The target surface in question is a patch where one face of a helix lies beside a β-strand, with nearby loops and strands forming its rim. It belongs to a surface antigen domain-containing protein from Hyphomicrobiaceae, and the binder is a 125-residue nanobody. All structures and binding changes here come from computation, with nothing measured.

Target sequence: MAEESGAEEVAAVTTGHEPQGLNALKSSLEQSDRAVALQALQMALTELGDGVTLVWRRPASKLAGRIKPVSAFRDDQGRICRHVLYSLALGTYEKKIEGVACREENGHWAIAG

Starting nanobody: DVQLVESGGGLVQPGGSLRLSCAASGRTSSIDFMGWFRQAPGKEREFVVAISGSGITLDAVSLEGRFTISRDNAKNTVYLQINSLRPEDTAVYYCASKRYGSSGRRSISDAFDYWGQGTLVTVSS

Predicted structure:
């Protein structure tokens, strides 16, 4: 049983939904590209139905991102949350990111994992 | 204090093409993204495509690459090339602009501060 007290065991228990989540966008991108990628995430989560893909492209580089919301649920706090697939491509390099974002009262989608 | 005027809508047969234009005037230096939304009869307005002054594009992939946006910064004008038109593309097409720093609270359309009056595209056999 997960009887371990404290944050360390809780953090380990959440490994399946945190270490590979949308927070990887920040570590995968330079600052200016990160801003675009996160802005596009907000747009996709707000406007797109499940299964619809938003693509953004930066013209000066071969950098592109694809964002597909795939399902919705409510978390323990009652926020509406969405599972999302985010792929980043730069030339031949591609990184696929799966994660969750939840809508806060102000309408902003906060990264949850 | 930004005005947007669309043009180029009309009647077209399936498989045809149209090019829509949207010219911005007023405080054009404040414009970050310009783009296009559409509203089909009986449906909610939906995002189509947008482009920033630096050329970053946002696309809805469900449109299968049939919609191409370009921007002429000197003319403060964006163009929407629509190819392989289908009856499902029939809609009023709205130009919209987003200023730097604005953000949507409930929808992507909330991030866009200024809107044109719309131009009707009708695709019929």

Residues are numbered sequentially along each chain, without an antibody numbering scheme. Substitutions are always in the binder, and each design is built on and compared with the running best. At first that is the starting nanobody, which has no reliably predicted position on the target.

Should we expect G55E+I108V to leave binding intact, or change it?

Result: Leave it about the same, by prediction. Adding a charge in CDR2 and trimming a hydrophobic side chain in CDR3 leaves the binding mode unresolved. Neither substitution is kept.

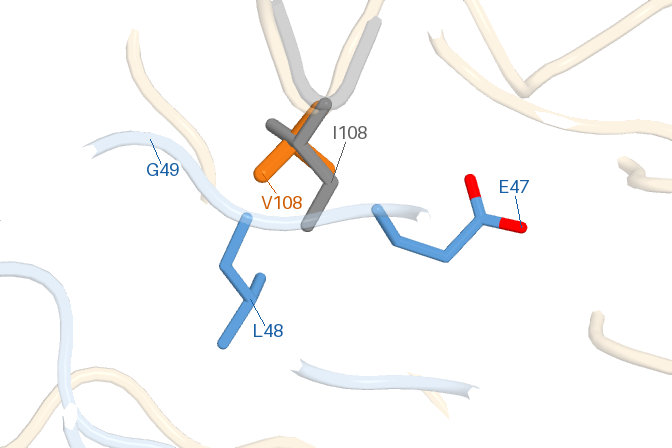
I108V near target E47, L48 and G49, with the old binder overlaid on the new pose; in close-ups, old side chains are gray, new ones orange and target residues blue. Only one of the repeated predictions is pictured each time, with dashes for its possible hydrogen bonds; the text goes by what most predictions agree on, which may be fewer bonds.

Is it true, as a colleague thinks, that F33T binds more poorly than the running best?

Result: Yes, the prediction agrees. A small polar residue replaces an aromatic ring in CDR1, but neither version docks convincingly, so no contact explains the decline.

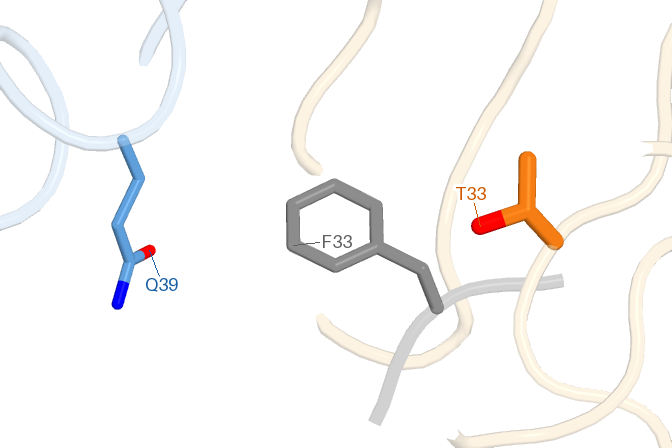
F33T beside target Q39.

What happens to affinity when L58R+D59P is introduced?

Result: Predicted affinity falls. The pair makes CDR2 more positive and restricts its backbone. With the placement still uncertain, neither change can be singled out.

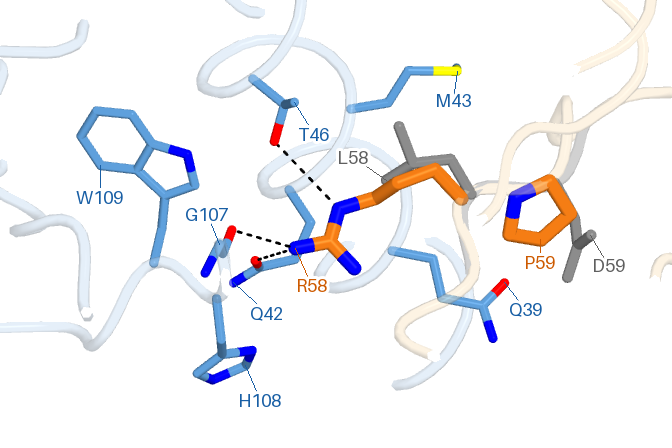
L58R+D59P near target Q39, Q42, M43 and H108, with the old binder overlaid on the new pose.

Would dropping S54R+R105Y from the panel mean missing a better binder?

Result: No, modelled binding declines. CDR2 gains an arginine while CDR3 trades one for an aromatic ring, and there is still no dependable interface to interpret.

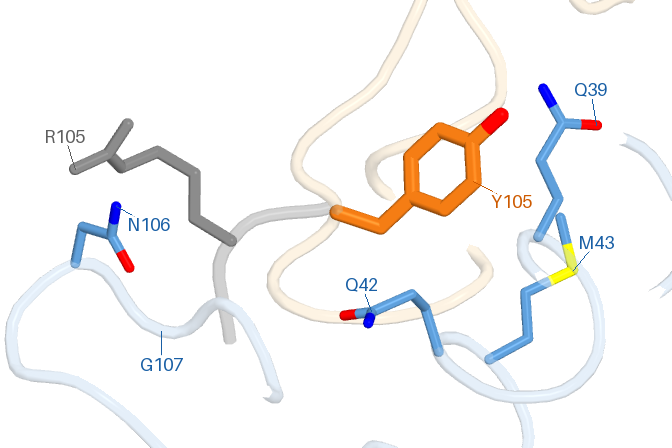
R105Y near target Q39, Q42, M43 and N106.

If we swap in R99G+D113S, does the binder hold on any differently?

Result: Not really, according to the prediction. Removing opposite charges from the two ends of CDR3 leaves the nanobody without a settled position, and the starting design stays.

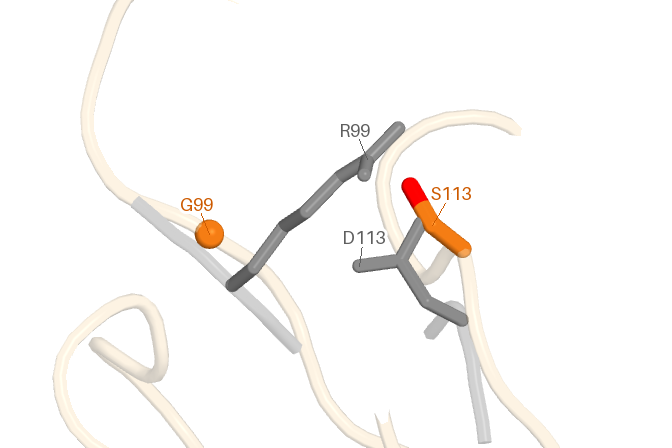
R99G+D113S, with no target residue close enough to draw.

Does D32Y give better affinity than the running best has?

Result: No, computed affinity is poorer. Tyrosine offers more packing surface than this CDR1 aspartate, but no credible complex emerges to show why it fares worse.

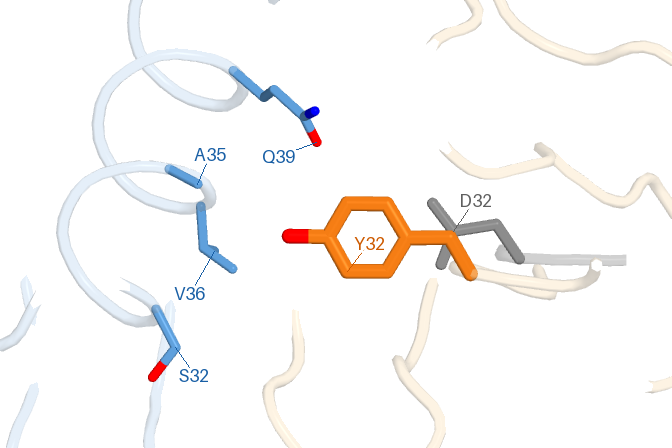
D32Y near target S32, A35, V36 and Q39.

Is F33W likely to leave binding intact, or change it?

Result: Change it, for the worse, in the model. Enlarging this CDR1 side chain fails to help, just as shrinking it did. The docking remains too uncertain to give a reason, and the starting design is still the running best.

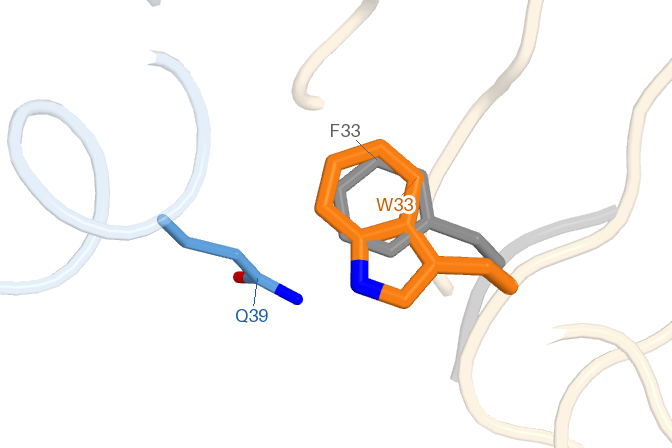
F33W beside target Q39.

Is a colleague right to suspect that F33T+I56D binds more poorly than the running best?

Result: No, it is predicted to bind more strongly, and both substitutions are carried forward. A well-defined complex now appears. In CDR2, the binder's D56 lies against target R58 and forms a salt bridge with it, a charge pairing that isoleucine cannot offer. The binder's T33 makes no consistent contact.

Since F33T alone was worse than the start, the aspartate is what turns that variant around. Whether it needs the threonine alongside it is untested.

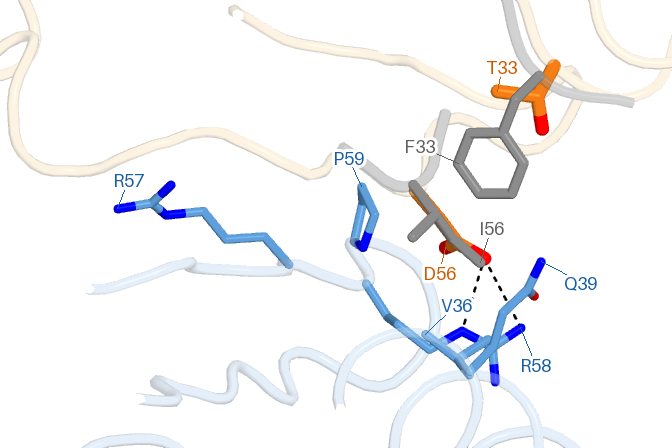
F33T+I56D near target V36, Q39, R57, R58 and P59.

How does affinity respond to D56I+R106V?

Result: Predicted affinity falls sharply, and the defined binding mode disappears. The binder's D56 had paired with target R58, whereas its R106, in CDR3, only grazed target T46. Losing the salt bridge is the likelier cause, though the two changes are not separated here.

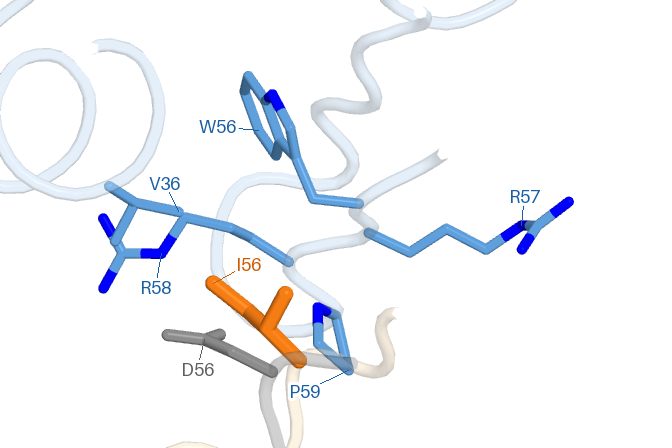
D56I near target V36, W56, R57 and R58, with the variant overlaid on the earlier design's pose.

If we leave G101Y off the panel, do we miss a better binder?

Result: Yes, it is predicted to bind far better and becomes the running best. Yet neither glycine nor tyrosine at this CDR3 position touches the target consistently. The new contact is further along the loop, where the binder's F112 settles against target M43.

Glycine permits many backbone shapes, so replacing it may steady CDR3 in a form that presents F112 to the helix. That is an inference, since the contacts at position 101 explain nothing themselves.

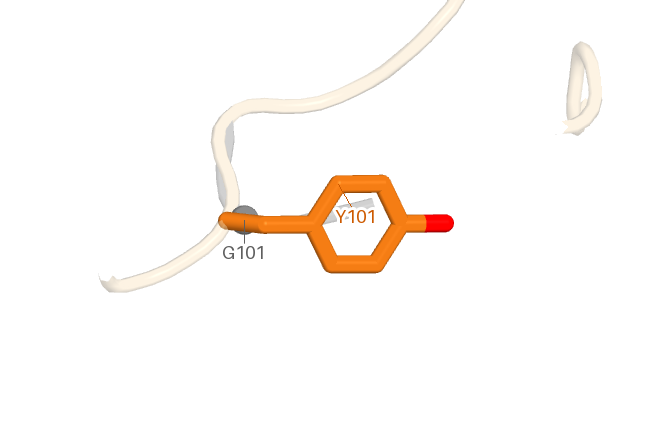
G101Y, with the old binder overlaid on the new pose and no target residue close enough to draw.

Does swapping in S52N alter the binder's hold on the target?

Result: Yes, the modelled hold improves, and N52 is kept. Serine at this CDR2 position had no steady contact, while the longer asparagine just reaches V36 and Q39 on the target helix. Its amide can both donate and accept hydrogen bonds, which should suit a glutamine neighbour, although the contact is light at this stage.

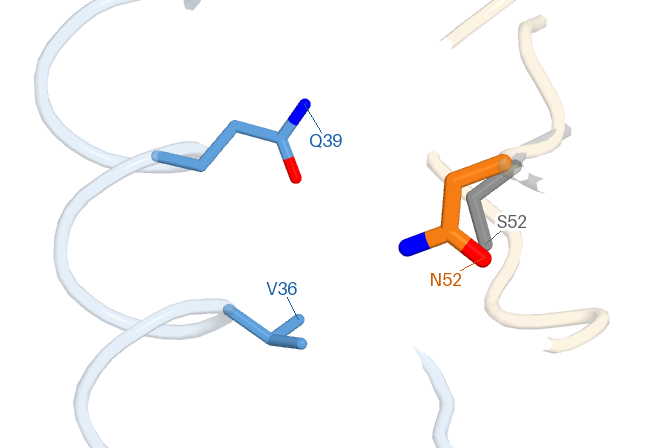
S52N beside target V36 and Q39.

Does D32G+D56I improve on the affinity of the running best?

Result: No, predicted affinity is much poorer, and the nanobody can no longer be placed reliably. In the running best, the binder's D32 hydrogen-bonds to target Q39, while its D56 packs against target V36 and R58 and makes the salt bridge. Either loss could matter. Still, both designs that restore isoleucine at 56 lose their binding mode, which points to the aspartate as an anchor.

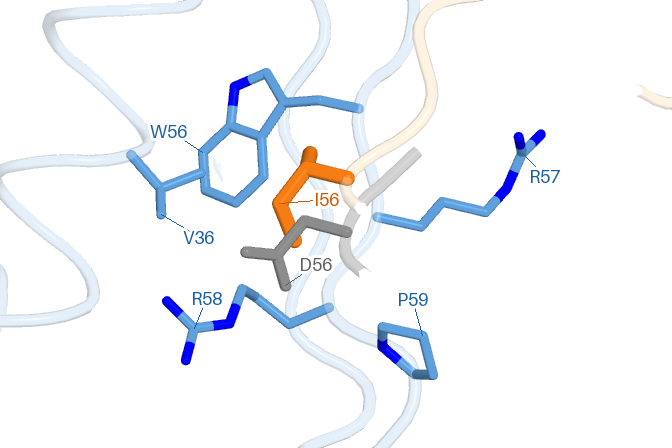
D56I near target V36, W56, R57, R58 and P59.

Should we expect L58F+D59V to preserve binding, or change it?

Result: Change it, for the better, by prediction, and the pair joins the running best. The binder's L58 already sat between helix and strand, against target A40, M43, L54 and W56. Phenylalanine keeps those partners and also reaches target V36 and Q39, apparently filling this largely hydrophobic groove more completely.

Next door, the binder's V59 retains the backbone hydrogen bond to target V55 and adds packing against that valine. The salt bridge from D59 to target R57 goes, but the binder's framework E64 now pairs with that arginine and also packs against target V55. Both substitutions have plausible benefits, so they share the credit.

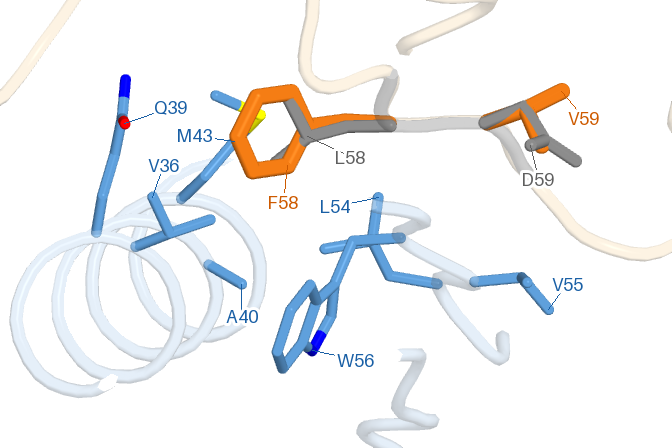
L58F+D59V near target V36, Q39, A40, M43, L54, V55 and W56.

Is it true, as a colleague suggests, that S54E+D110S weakens binding?

Result: No, predicted binding is comparable, and the pair is not adopted. In CDR2, the binder's S54 only brushed target R58, and glutamate turns that into a salt bridge. In CDR3, its D110 packed against target Q42 and hydrogen-bonded to target H108, whereas serine merely skims target T46, G107 and H108. A gain may cancel a loss, or neither may matter much.

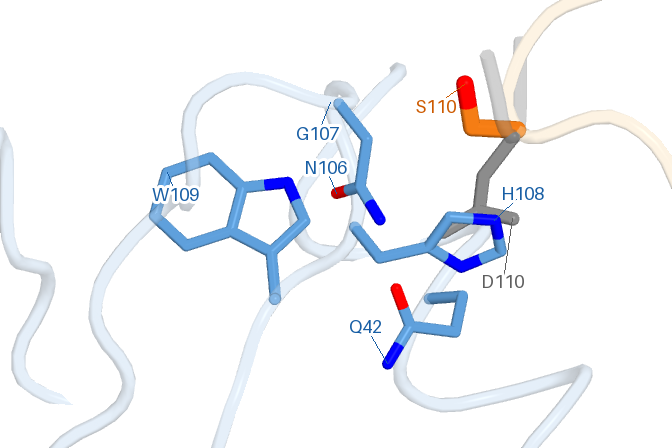
D110S near target Q42, N106, G107, H108 and W109.

What does introducing T57S+D110F do to affinity?

Result: Computed affinity holds steady, so the running best stays. The binder's residue 57, in CDR2, bonds to target R57 backbone to backbone, which serine does as threonine did. Its F110 gives up the hydrogen bond to target H108 but packs against both that histidine and target Q42. This edge of the site seems to accept different chemistries.

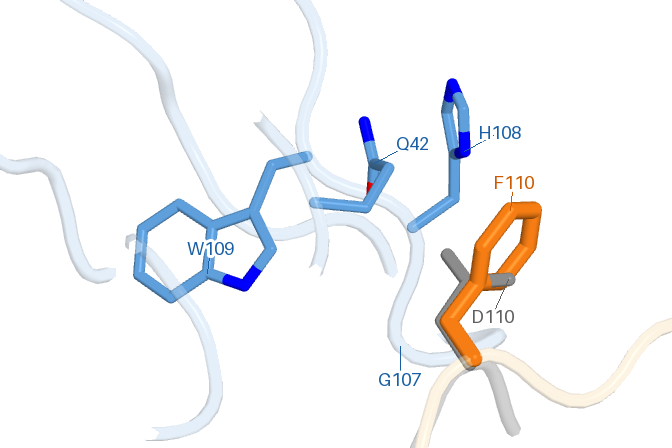
D110F near target Q42, G107, H108 and W109.

Would skipping G55S+F58Q mean overlooking a better binder?

Result: No, binding is predicted to decline. The binder's residue 55 only grazes target P59, as glycine or serine. At 58, glutamine still meets target A40, M43 and L54 but loses V36, Q39 and W56.

The disturbance spreads. The binder's T33 and N52 lose the hydrogen bonds they make to target Q39 in the running best, and its A50 leaves target M43, although its I108 gains packing against Q39. A polar amide in place of the ring is the likelier culprit, but G55S cannot be cleared.

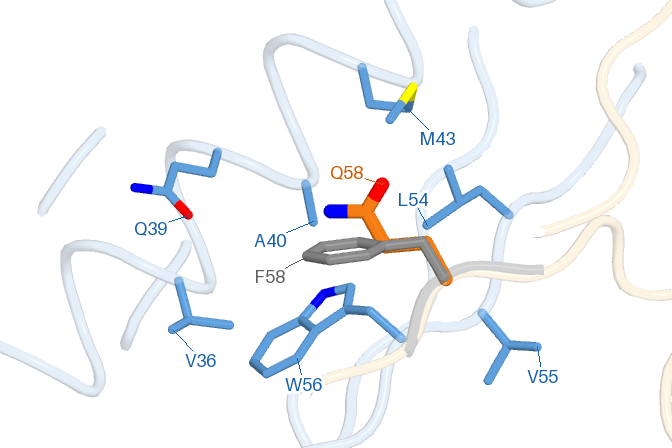
F58Q near target V36, Q39, A40, M43, L54 and W56.

With F58E swapped in, does the binder hold on any differently?

Result: Yes, its predicted hold is far weaker, and no trustworthy docking remains. This lone substitution removes the ring that bridged the target's helix and strand. A carboxylate would probably pay heavily to shed water among target M43, L54 and W56. Together with the glutamine design, this suggests the groove needs a hydrophobic occupant.

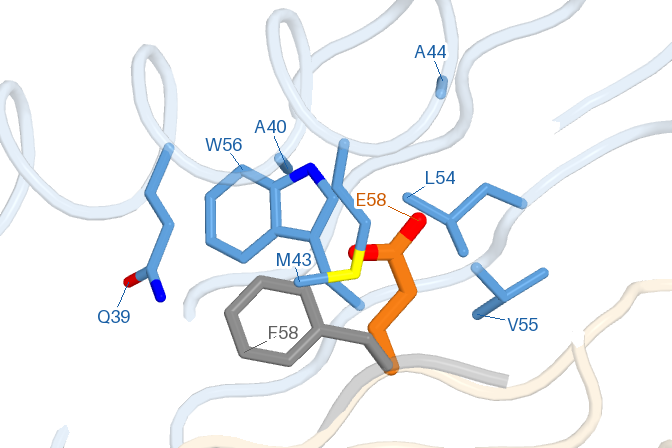
F58E near target Q39, A40, M43, L54 and W56, with the variant overlaid on the earlier design's pose.

Does A50K+D110F give better affinity than the running best?

Result: No, modelled affinity is far poorer. The binder's residue 50, in CDR2, still touches target M43 as lysine, but its F58 no longer does. The binder also loses the hydrogen bond from T33 to target Q39 and the packing of F37 against target E47. Its F110 keeps target Q42 but not H108.

D110F was tolerated alongside T57S, so suspicion falls on the lysine. A long, charged side chain probably crowds a spot where alanine fits snugly.

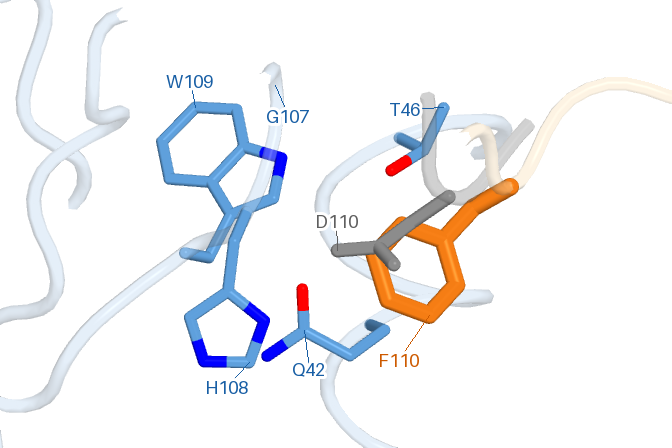
D110F near target Q42, T46, G107, H108 and W109.

The best design overall carries F33T+S52N+I56D+L58F+D59V+G101Y. It has a confidently modelled interface and is predicted to bind far better than the start.

Final sequence: DVQLVESGGGLVQPGGSLRLSCAASGRTSSIDTMGWFRQAPGKEREFVVAINGSGDTFVAVSLEGRFTISRDNAKNTVYLQINSLRPEDTAVYYCASKRYYSSGRRSISDAFDYWGQGTLVTVSS

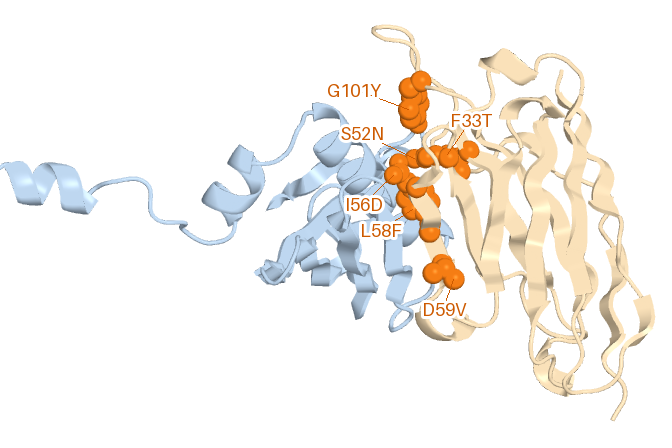
The final complex, with the target pale blue, the binder pale orange and side chains that differ from the start as orange spheres.

Against this target, the predictions favor hydrophobic cover for the groove between helix and strand. The binder's aromatic F58 fills it, with a small A50, F112 and framework F47 also surrounding target M43. F47 reaches target L48 and L54 too, and framework F37 rests against target E47.

Along the target's strand, they favor backbone pairing from binder positions 57, 59 and 61, with valines at the latter two packing against target V55. Acidic side chains belong opposite the arginines: binder D56 for target R58, and binder E64 for target R57. Compact polar residues, the binder's T33 and N52, suit target Q39. Tyrosine is favored over glycine at binder position 101, perhaps for loop shape, while 110 appears more forgiving.

The changes to avoid, on these predictions, are a return to isoleucine at binder position 56, a polar or charged residue at 58, and probably a long, charged side chain at 50.